# A helical minibinder against a DUF1828 domain

The binder covers a patch of β-strands and neighbouring loops on a DUF1828 domain-containing protein from Bacillota. The strands present aromatic and leucine side chains, flanked by a pair of aspartates and by loops carrying lysine, phenylalanine and proline.

Target sequence: MNNIKIIKNWEDDSLLELKIEAMSEYISVNQLCYIQDTDLEGNGIKIKEFSYNFTNSCYVEFGKKEENFTPAFSLEFLPSDTSGKIKIEVDMEIADNEERKHRCCFYVDSEIGLVEQFGMKLIQMATQNTLEEISLNI

Starting binder, 86 residues: SSVDFEYLTKEELEKMSSDELLAHHQSGVEAFKELKRRGDPGSLAEAAEVLANMADIAEVHAELAKVTGDYLDAQYFLRKVEIYQQ

Predicted complex (target, then binder):
């Protein structure tokens, strides 16, 4: 069962704490990450735009990659053809310090309509206090 | 200062507990909101000073979290430092 779930745990004056749960047939992972609402909205916009023009890839980060000791999660929506089937690279990075780095990367499959809904829900989560959980299933 | 917020030095902040740092941060949030609501140039300038002190609060709190082994919390506070300094 492939699934990407994003849960808004809580927010304060400057940051949202997200719990990310992702699974494929062989791998199930989760992490926390921190993102500003404007970046979360921007991610949703990028993904929604990809769903209308999926000949180019779309890359989004939740948190920031490459920063020391900062948990981060990223999705890359790979280019697709007219079938409407989408392959997504899921990549998570957790590091407590230089000596404790954890990285996991795997692929899940989705469909363009589900990807569009996911993008719209990310925008809603960023701009409204009513949406606490979103999923991207196949 | 035209708002109820104490500007503390890093040395003073370093003597505070986690609970005290959280309470002081909240005081900064409230002061910032009030100054932004007033909107005159003097209040906006003071709002920037409040944010600078809130960055110091977050930086001290991040270090406390590192010392106590709460590394995820430390990363949370370091993100606040980045935000408040922009």
């Amino acid at each position: 069962m492939n699934n990407i779930k994003i849960i808004k745990n809580w927010e304060d004056d400057s940051l949202l704490e997200l719990k990310i749960e992702a699974m494929s047939e062989y791998i199930s992972v989760n992490q926390l990450c921190y993102i500003q609402d404007t970046d979360l909205e921007g991610n949703g916009i990028k993904i929604k735009e990809f769903s209308y023009n999926f000949t180019n890839s779309c890359y989004v980060e939740f948190g920031k990659k490459e920063e020391n000791f900062t948990p981060a999660f990223s999705l890359e929506f790979l280019p697709s053809d007219t079938s409407g089937k989408i392959k997504i690279e899921v990549d998570m990075e957790i590091a407590d310090n230089e000596e404790r780095k954890h990285r996991c990367c795997f692929y899940v499959d989705s469909e363009i309509g589900l990807v569009e809904q996911f993008g719209m829900k990310l925008i809603q989560m960023a701009t409204q206090n009513t949406l606490e959980e979103i999923s991207l299933n196949i | 200062s035209s708002v109820d917020f104490e500007y503390l030095t890093k040395e003073e902040l370093e003597k505070m507990s986690s609970d005290e740092l959280l309470a002081h941060h909240q005081s900064g949030v409230e002061a910032f909101k009030e100054l932004k609501r007033r909107g005159d140039p003097g209040s906006l300038a003071e709002a920037a000073e409040v944010l600078a002190n809130m960055a110091d609060i977050a930086e001290v709190h991040a270090e406390l979290a590192k010392v106590t082994g709460d590394y995820l919390d430390a990363q949370y506070f370091l993100r606040k430092v980045e935000i408040y300094q922009q």

The binder lays its fourth helix across target Trp10, Leu15, Leu32 and Tyr34, while its second helix reaches target Asp13. All structures and binding outcomes here are computed predictions, not measurements. Each trial mutates the best design so far, the template, and is compared with it.

## The fourth helix and its charged flanks

Trial 1 puts arginine in place of Gln75, phenylalanine in place of Tyr76 and arginine in place of Lys80. Gln75 lies along target Phe69 to Pro71, Tyr76 covers target Trp10, Leu15 and Tyr34 and hydrogen-bonds to Asp12, and Lys80 pairs with target Asp12 and Asp13. Together the mutations render the binder less potent in the prediction. No reliable binding mode emerges, and the loss cannot be assigned to any one change.

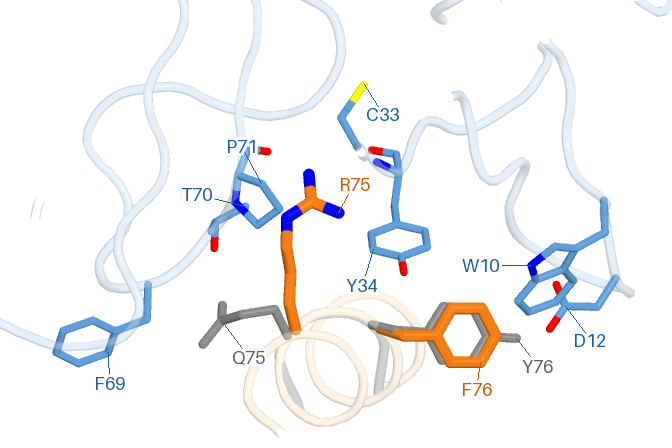
Arginine at 75 and phenylalanine at 76, overlaid on the template's pose near target Trp10, Tyr34 and Phe69, with old side chains gray, new ones orange and target residues blue. Here and below, any dashes link polar atoms that lie close in one sampled model; the text counts only contacts that most of the models share.

Trial 2 places leucine at Lys80, which hydrogen-bonds to target Ser14 besides bridging the two aspartates. With leucine in place, predicted binding falls sharply, and the binder has no well-defined position. This acidic corner probably needs a positive partner.

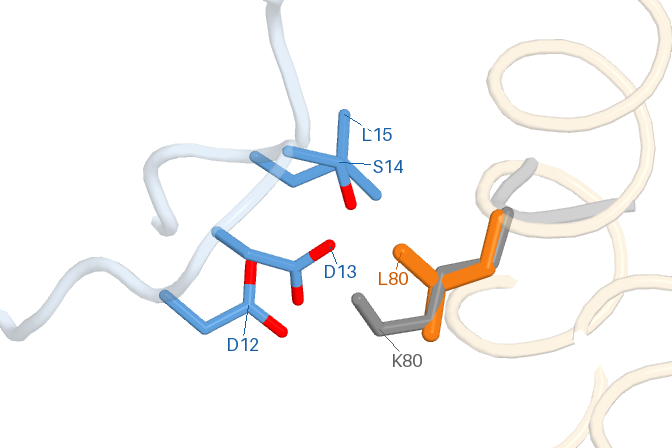
Leucine in place of Lys80, overlaid on the template's pose near target Asp12, Asp13 and Ser14.

Trial 3 puts arginine in place of Glu82, the salt-bridge partner of target Lys64. Introduced into the template, it produces a loss in predicted binding. The geometry is uncertain, but reversing the charge would plausibly turn an attraction into a repulsion.

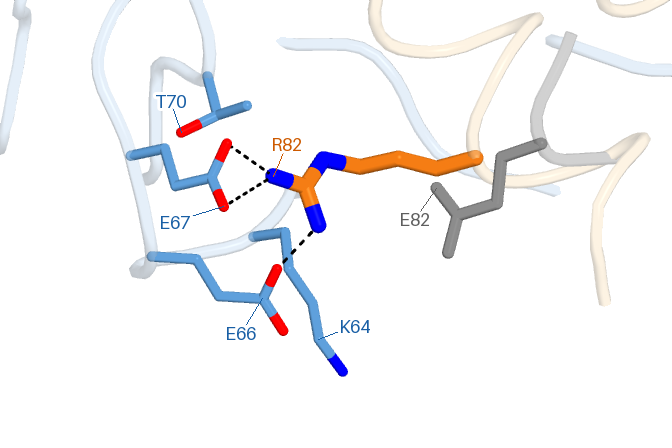
Arginine in place of Glu82, near target Lys64, Glu66 and Glu67.

Trial 4 combines alanine in place of Val29, aspartate in place of Met54 and methionine in place of Leu72. From the second and third helices, Val29 rests on target Asp13 and Met54 grazes it; Leu72 sits against target Leu32, Tyr34 and Pro71. Once these mutations are made, the modelled interaction is undermined and the docking is unsettled. An added acid near target Asp13 could be responsible, as could altered packing at either other site.

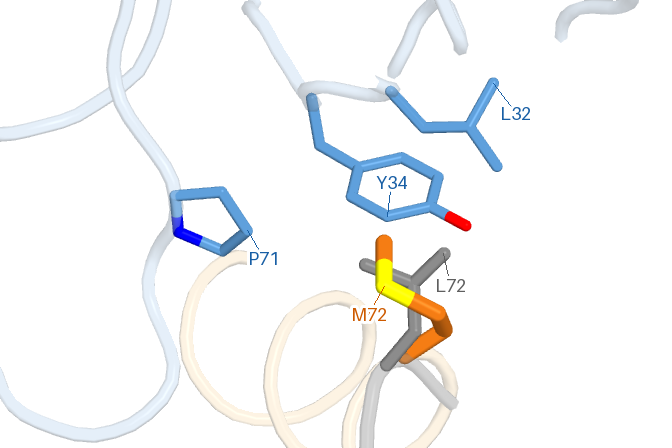
Methionine in place of Leu72, near target Leu32, Tyr34 and Pro71.

Trial 5 has asparagine in place of His25, aspartate in place of Leu72 and glutamine in place of Ile83. His25, on the second helix, hydrogen-bonds to target Asp13, Leu72 covers the hydrophobic strands, and Ile83 touches target Ser14, Leu15 and Gln36. The set is predicted to render the binder far less potent, with no dependable pose. Making two hydrophobic contacts polar is a likely cause, since polar groups are costly to bury.

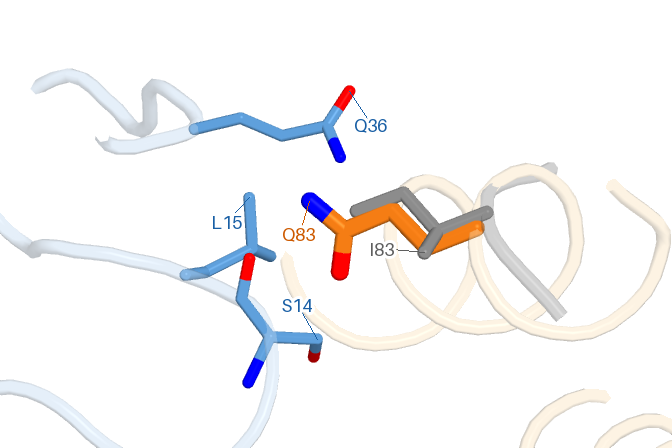
Glutamine in place of Ile83, overlaid on the template's pose near target Ser14, Leu15 and Gln36.

Trial 6 brings leucine in place of Gln75, lysine in place of Arg79 and tryptophan in place of Glu82. Gln75 and Arg79 hydrogen-bond to the target backbone at Phe69 and Tyr34 respectively, and Glu82 pairs with target Lys64. With all three in place, computed binding falls steeply and the complex is poorly defined. Leucine and tryptophan cannot reproduce the polar links they replace, which may explain it.

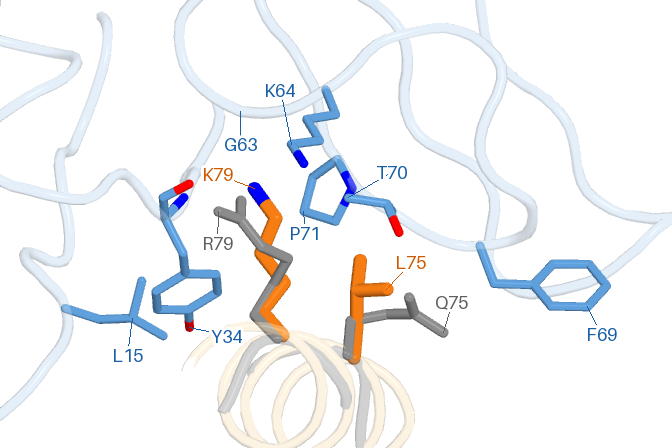
Leucine at 75 and lysine at 79, overlaid on the template's pose near target Tyr34, Lys64 and Phe69.

Trial 7 puts leucine alone in place of Glu82, opposite target Lys64. This produces a loss in predicted binding, again without a trustworthy pose. Since a neutral residue costs binding as a positive one does, the acid itself seems useful. The starting design is still the template.

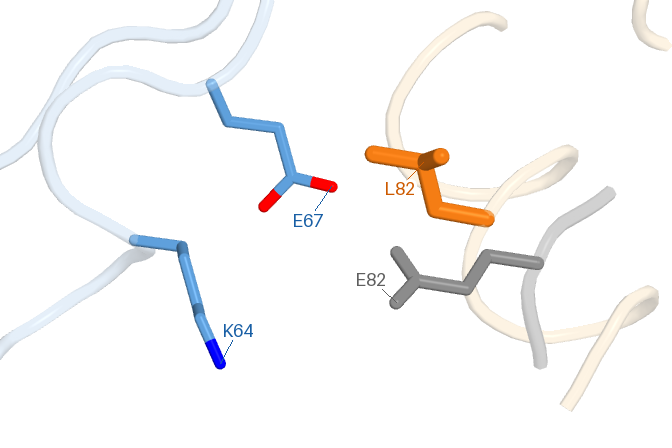
Leucine in place of Glu82, near target Lys64 and Glu67.

## Around target Tyr34 and the adjoining loops

Trial 8 puts valine in place of Arg79, which bonds to the backbone of target Tyr34 and lies near the like charge of target Lys64. Once the mutation is made, the predicted interaction is strengthened, and this design becomes the template. Valine nestles against target Leu15, Tyr34 and Gln36, and the binder shifts. Its Gln75 trades a backbone hydrogen bond at target Phe69 for one at Tyr34, its Tyr71 picks up target Phe69, and its Tyr76 loses the bond to target Asp12. Relief of repulsion and closer hydrophobic packing probably both help.

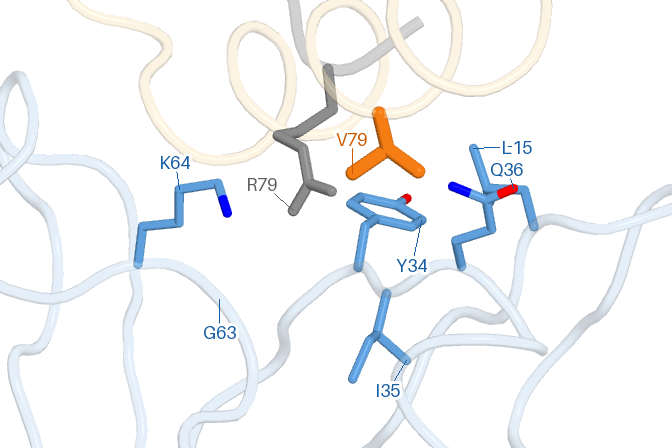
Valine in place of Arg79, near target Leu15, Tyr34, Gln36 and Lys64.

Trial 9 has serine in place of Tyr71, phenylalanine in place of Gln75 and glutamine in place of Lys80. Tyr71 lies on target Phe69, Asp96 and Asn97, Gln75 bonds to the target backbone at Tyr34 and Pro71, and Lys80 pairs with target Asp12. These render the binder much less potent in the model, leaving its placement unresolved. Giving up loop packing, backbone bonds and a salt bridge at once is presumably too costly.

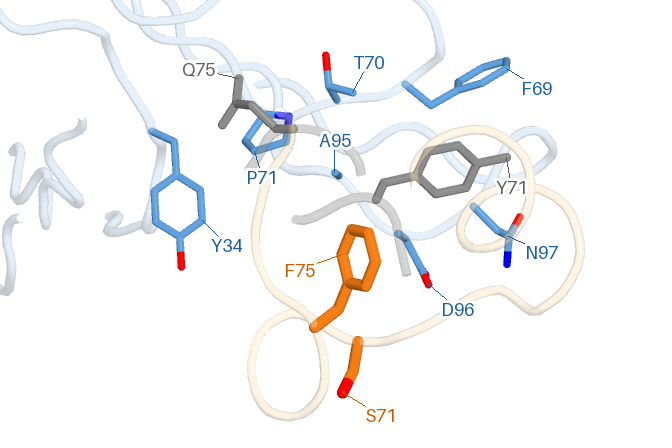
Phenylalanine at 75 and serine at 71, overlaid on the template's pose near target Tyr34, Phe69 and Pro71.

## The rim of the site

Trial 10 puts arginine in place of Lys33, a second-helix residue with no persistent target contact. With arginine there, predicted binding stays about level, and the template keeps lysine. Arginine finds no lasting partner either, which fits the result.

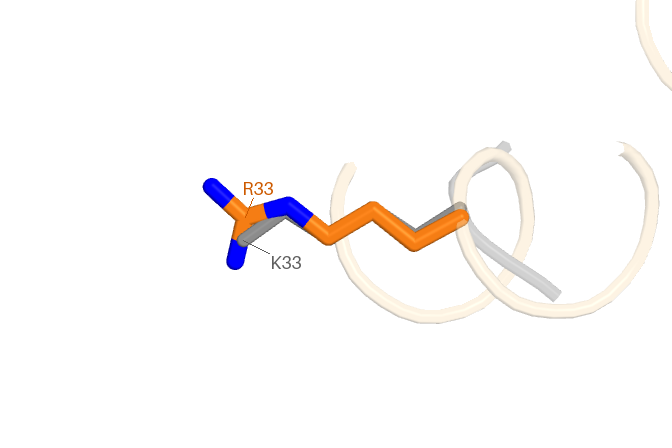
Arginine in place of Lys33, with no target residue near enough to draw.

Trial 11 tests arginine alone in place of Lys80, which pairs with target Asp12 and leans on Leu15. Introduced into the template, it produces essentially no net change in predicted binding and is not kept. Arginine makes the same two contacts, suggesting that either long cation can serve.

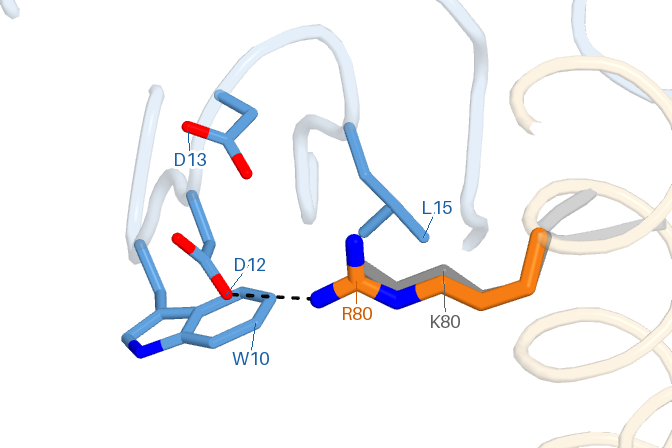
Arginine in place of Lys80, near target Asp12, Asp13 and Leu15.

Trial 12 puts tryptophan in place of Tyr71, against target Phe69, Asp96 and Asn97. The modelled interaction is preserved much as in the template, so tyrosine stays. The indole lies on target Asn68, Phe69 and Thr70, apparently exchanging one loop surface for an equivalent one.

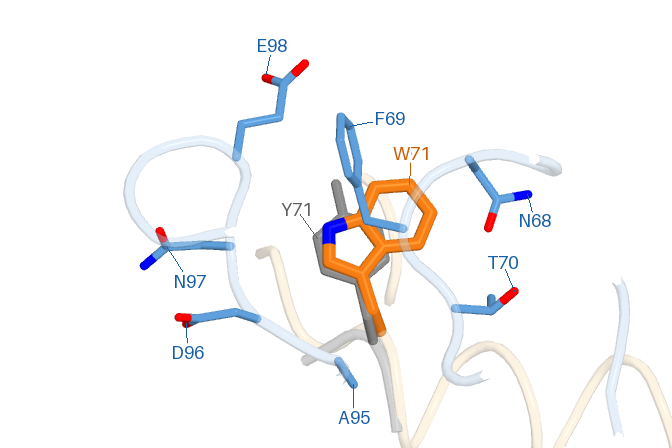
Tryptophan in place of Tyr71, near target Asn68, Phe69, Thr70 and Asn97.

## The strand face and its borders

Trial 13 puts glutamine in place of Tyr76, whose ring covers target Trp10, Leu15 and Tyr34. With glutamine in place, predicted binding falls a long way, and no convincing pose remains. A flexible amide is probably a poor substitute for a ring among these hydrophobic side chains.

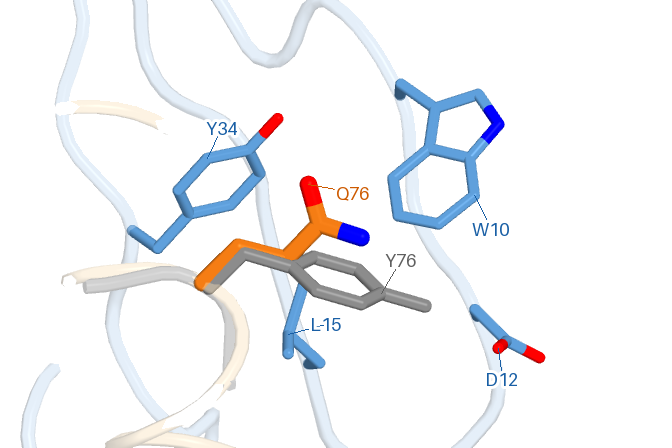
Glutamine in place of Tyr76, overlaid on the template's pose near target Trp10, Leu15 and Tyr34.

Trial 14 combines aspartate in place of Glu59 on the third helix with leucine in place of Ala74 and methionine in place of Phe77 on the fourth. None of the old residues consistently touches the target. The trio produces a gain in predicted binding and is carried forward. Leu74 reaches target Thr70, while Asp59 and Met77 still make no steady contact. Elsewhere, binder Lys33 now bridges to target Asp12 and Asp13, and binder Tyr71 adds target Ala95, though binder Val79 loosens from target Tyr34 and Gln36. The new packing or a small adjustment between helices could explain the gain; no single mutation can be credited.

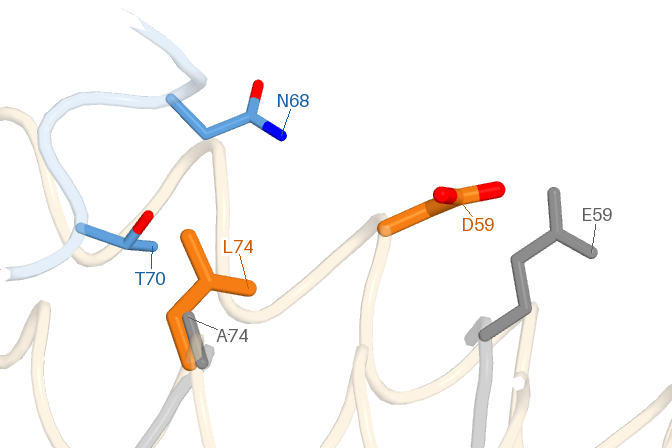
Leucine at 74 and aspartate at 59, with target Asn68 and Thr70.

Trial 15 has tyrosine in place of Lys33, glutamine in place of Leu72 and isoleucine in place of Tyr76. Lys33 pairs with both target aspartates, while Leu72 and Tyr76 cover the strands around target Tyr34. Once these are made, the computed interaction is severely undermined, with no settled docking. Lost charge pairing and poorer hydrophobic cover may both contribute.

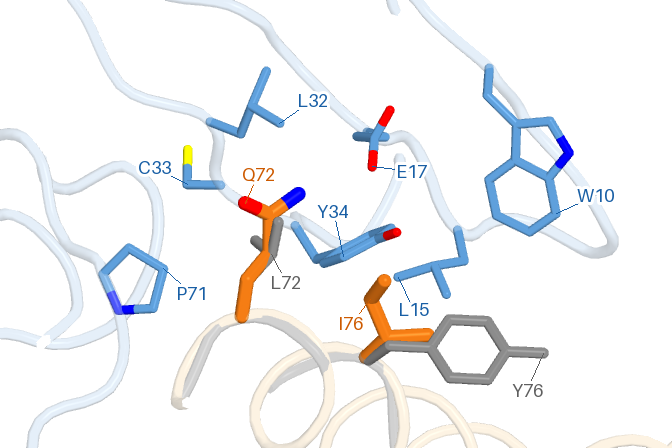
Glutamine at 72 and isoleucine at 76, overlaid on the template's pose near target Trp10, Leu32 and Tyr34.

Trial 16 puts tryptophan in place of Tyr76, amid target Trp10, Leu15 and Tyr34. It is predicted to render the binder far less potent. Without a reliable pose the cause is uncertain, but being aromatic is evidently not enough, and the indole may be too bulky.

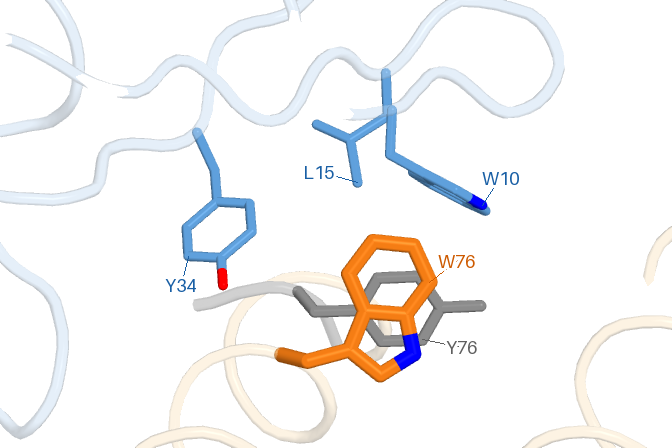
Tryptophan in place of Tyr76, near target Trp10, Leu15 and Tyr34.

Trial 17 puts arginine in place of Lys80, which in this template engages both the side chain and backbone of target Asp12. With arginine in place, predicted binding rises, and the mutation is kept. Arg80 retains the salt bridge and adds packing against target Leu15, while binder Glu82 regains its pairing with target Lys64. The same swap was neutral in trial 11, perhaps because lysine already touched target Leu15 in that template.

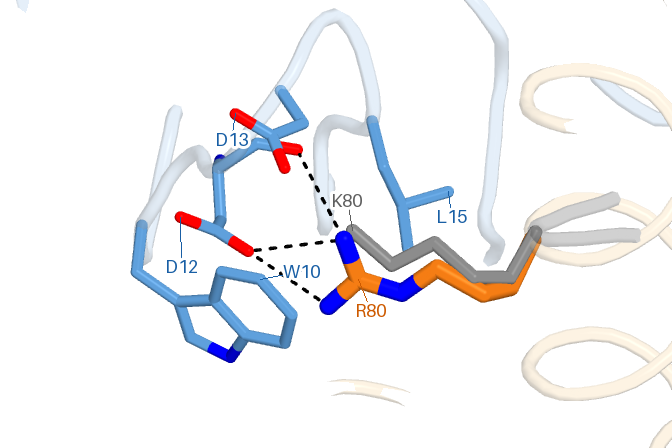
Arginine in place of Lys80, near target Trp10, Asp12 and Leu15.

## The interface as a whole

The design from trial 17 is the best overall and is predicted to bind far better than the start, with a confidently modelled interface. It carries Asp59, Leu74, Met77, Val79 and Arg80.

Final sequence: SSVDFEYLTKEELEKMSSDELLAHHQSGVEAFKELKRRGDPGSLAEAAEVLANMADIADVHAELAKVTGDYLDLQYMLVRVEIYQQ

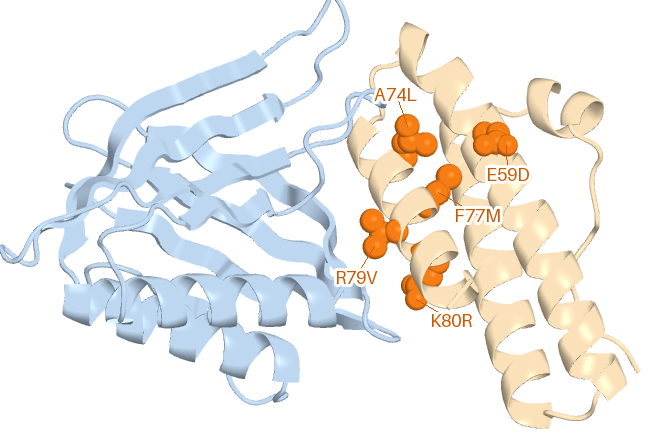
The final complex, with the target pale blue, the binder pale orange and side chains that differ from the start as orange spheres.

The predictions favor a helix that lays a hydrophobic stripe across the target's strands: Leu72, Tyr76, Val79 and Ile83. Position 76 prefers tyrosine to both glutamine and tryptophan, and position 79 prefers compact valine to arginine. Support for Leu72, Ile83 and the backbone-bonding Gln75 comes only from contacts and combined mutations, as does that for Leu74. At the loop edge, position 71 accepts tyrosine or tryptophan.

Around that stripe, the predictions favor complementary charge: a long cation at binder position 80, possibly helped by another at 33, facing target Asp12, and an acid at binder position 82 facing target Lys64. They argue against removing the charge at 80 or 82, placing a cation near target Lys64, enlarging the ring at 76 or making the stripe polar.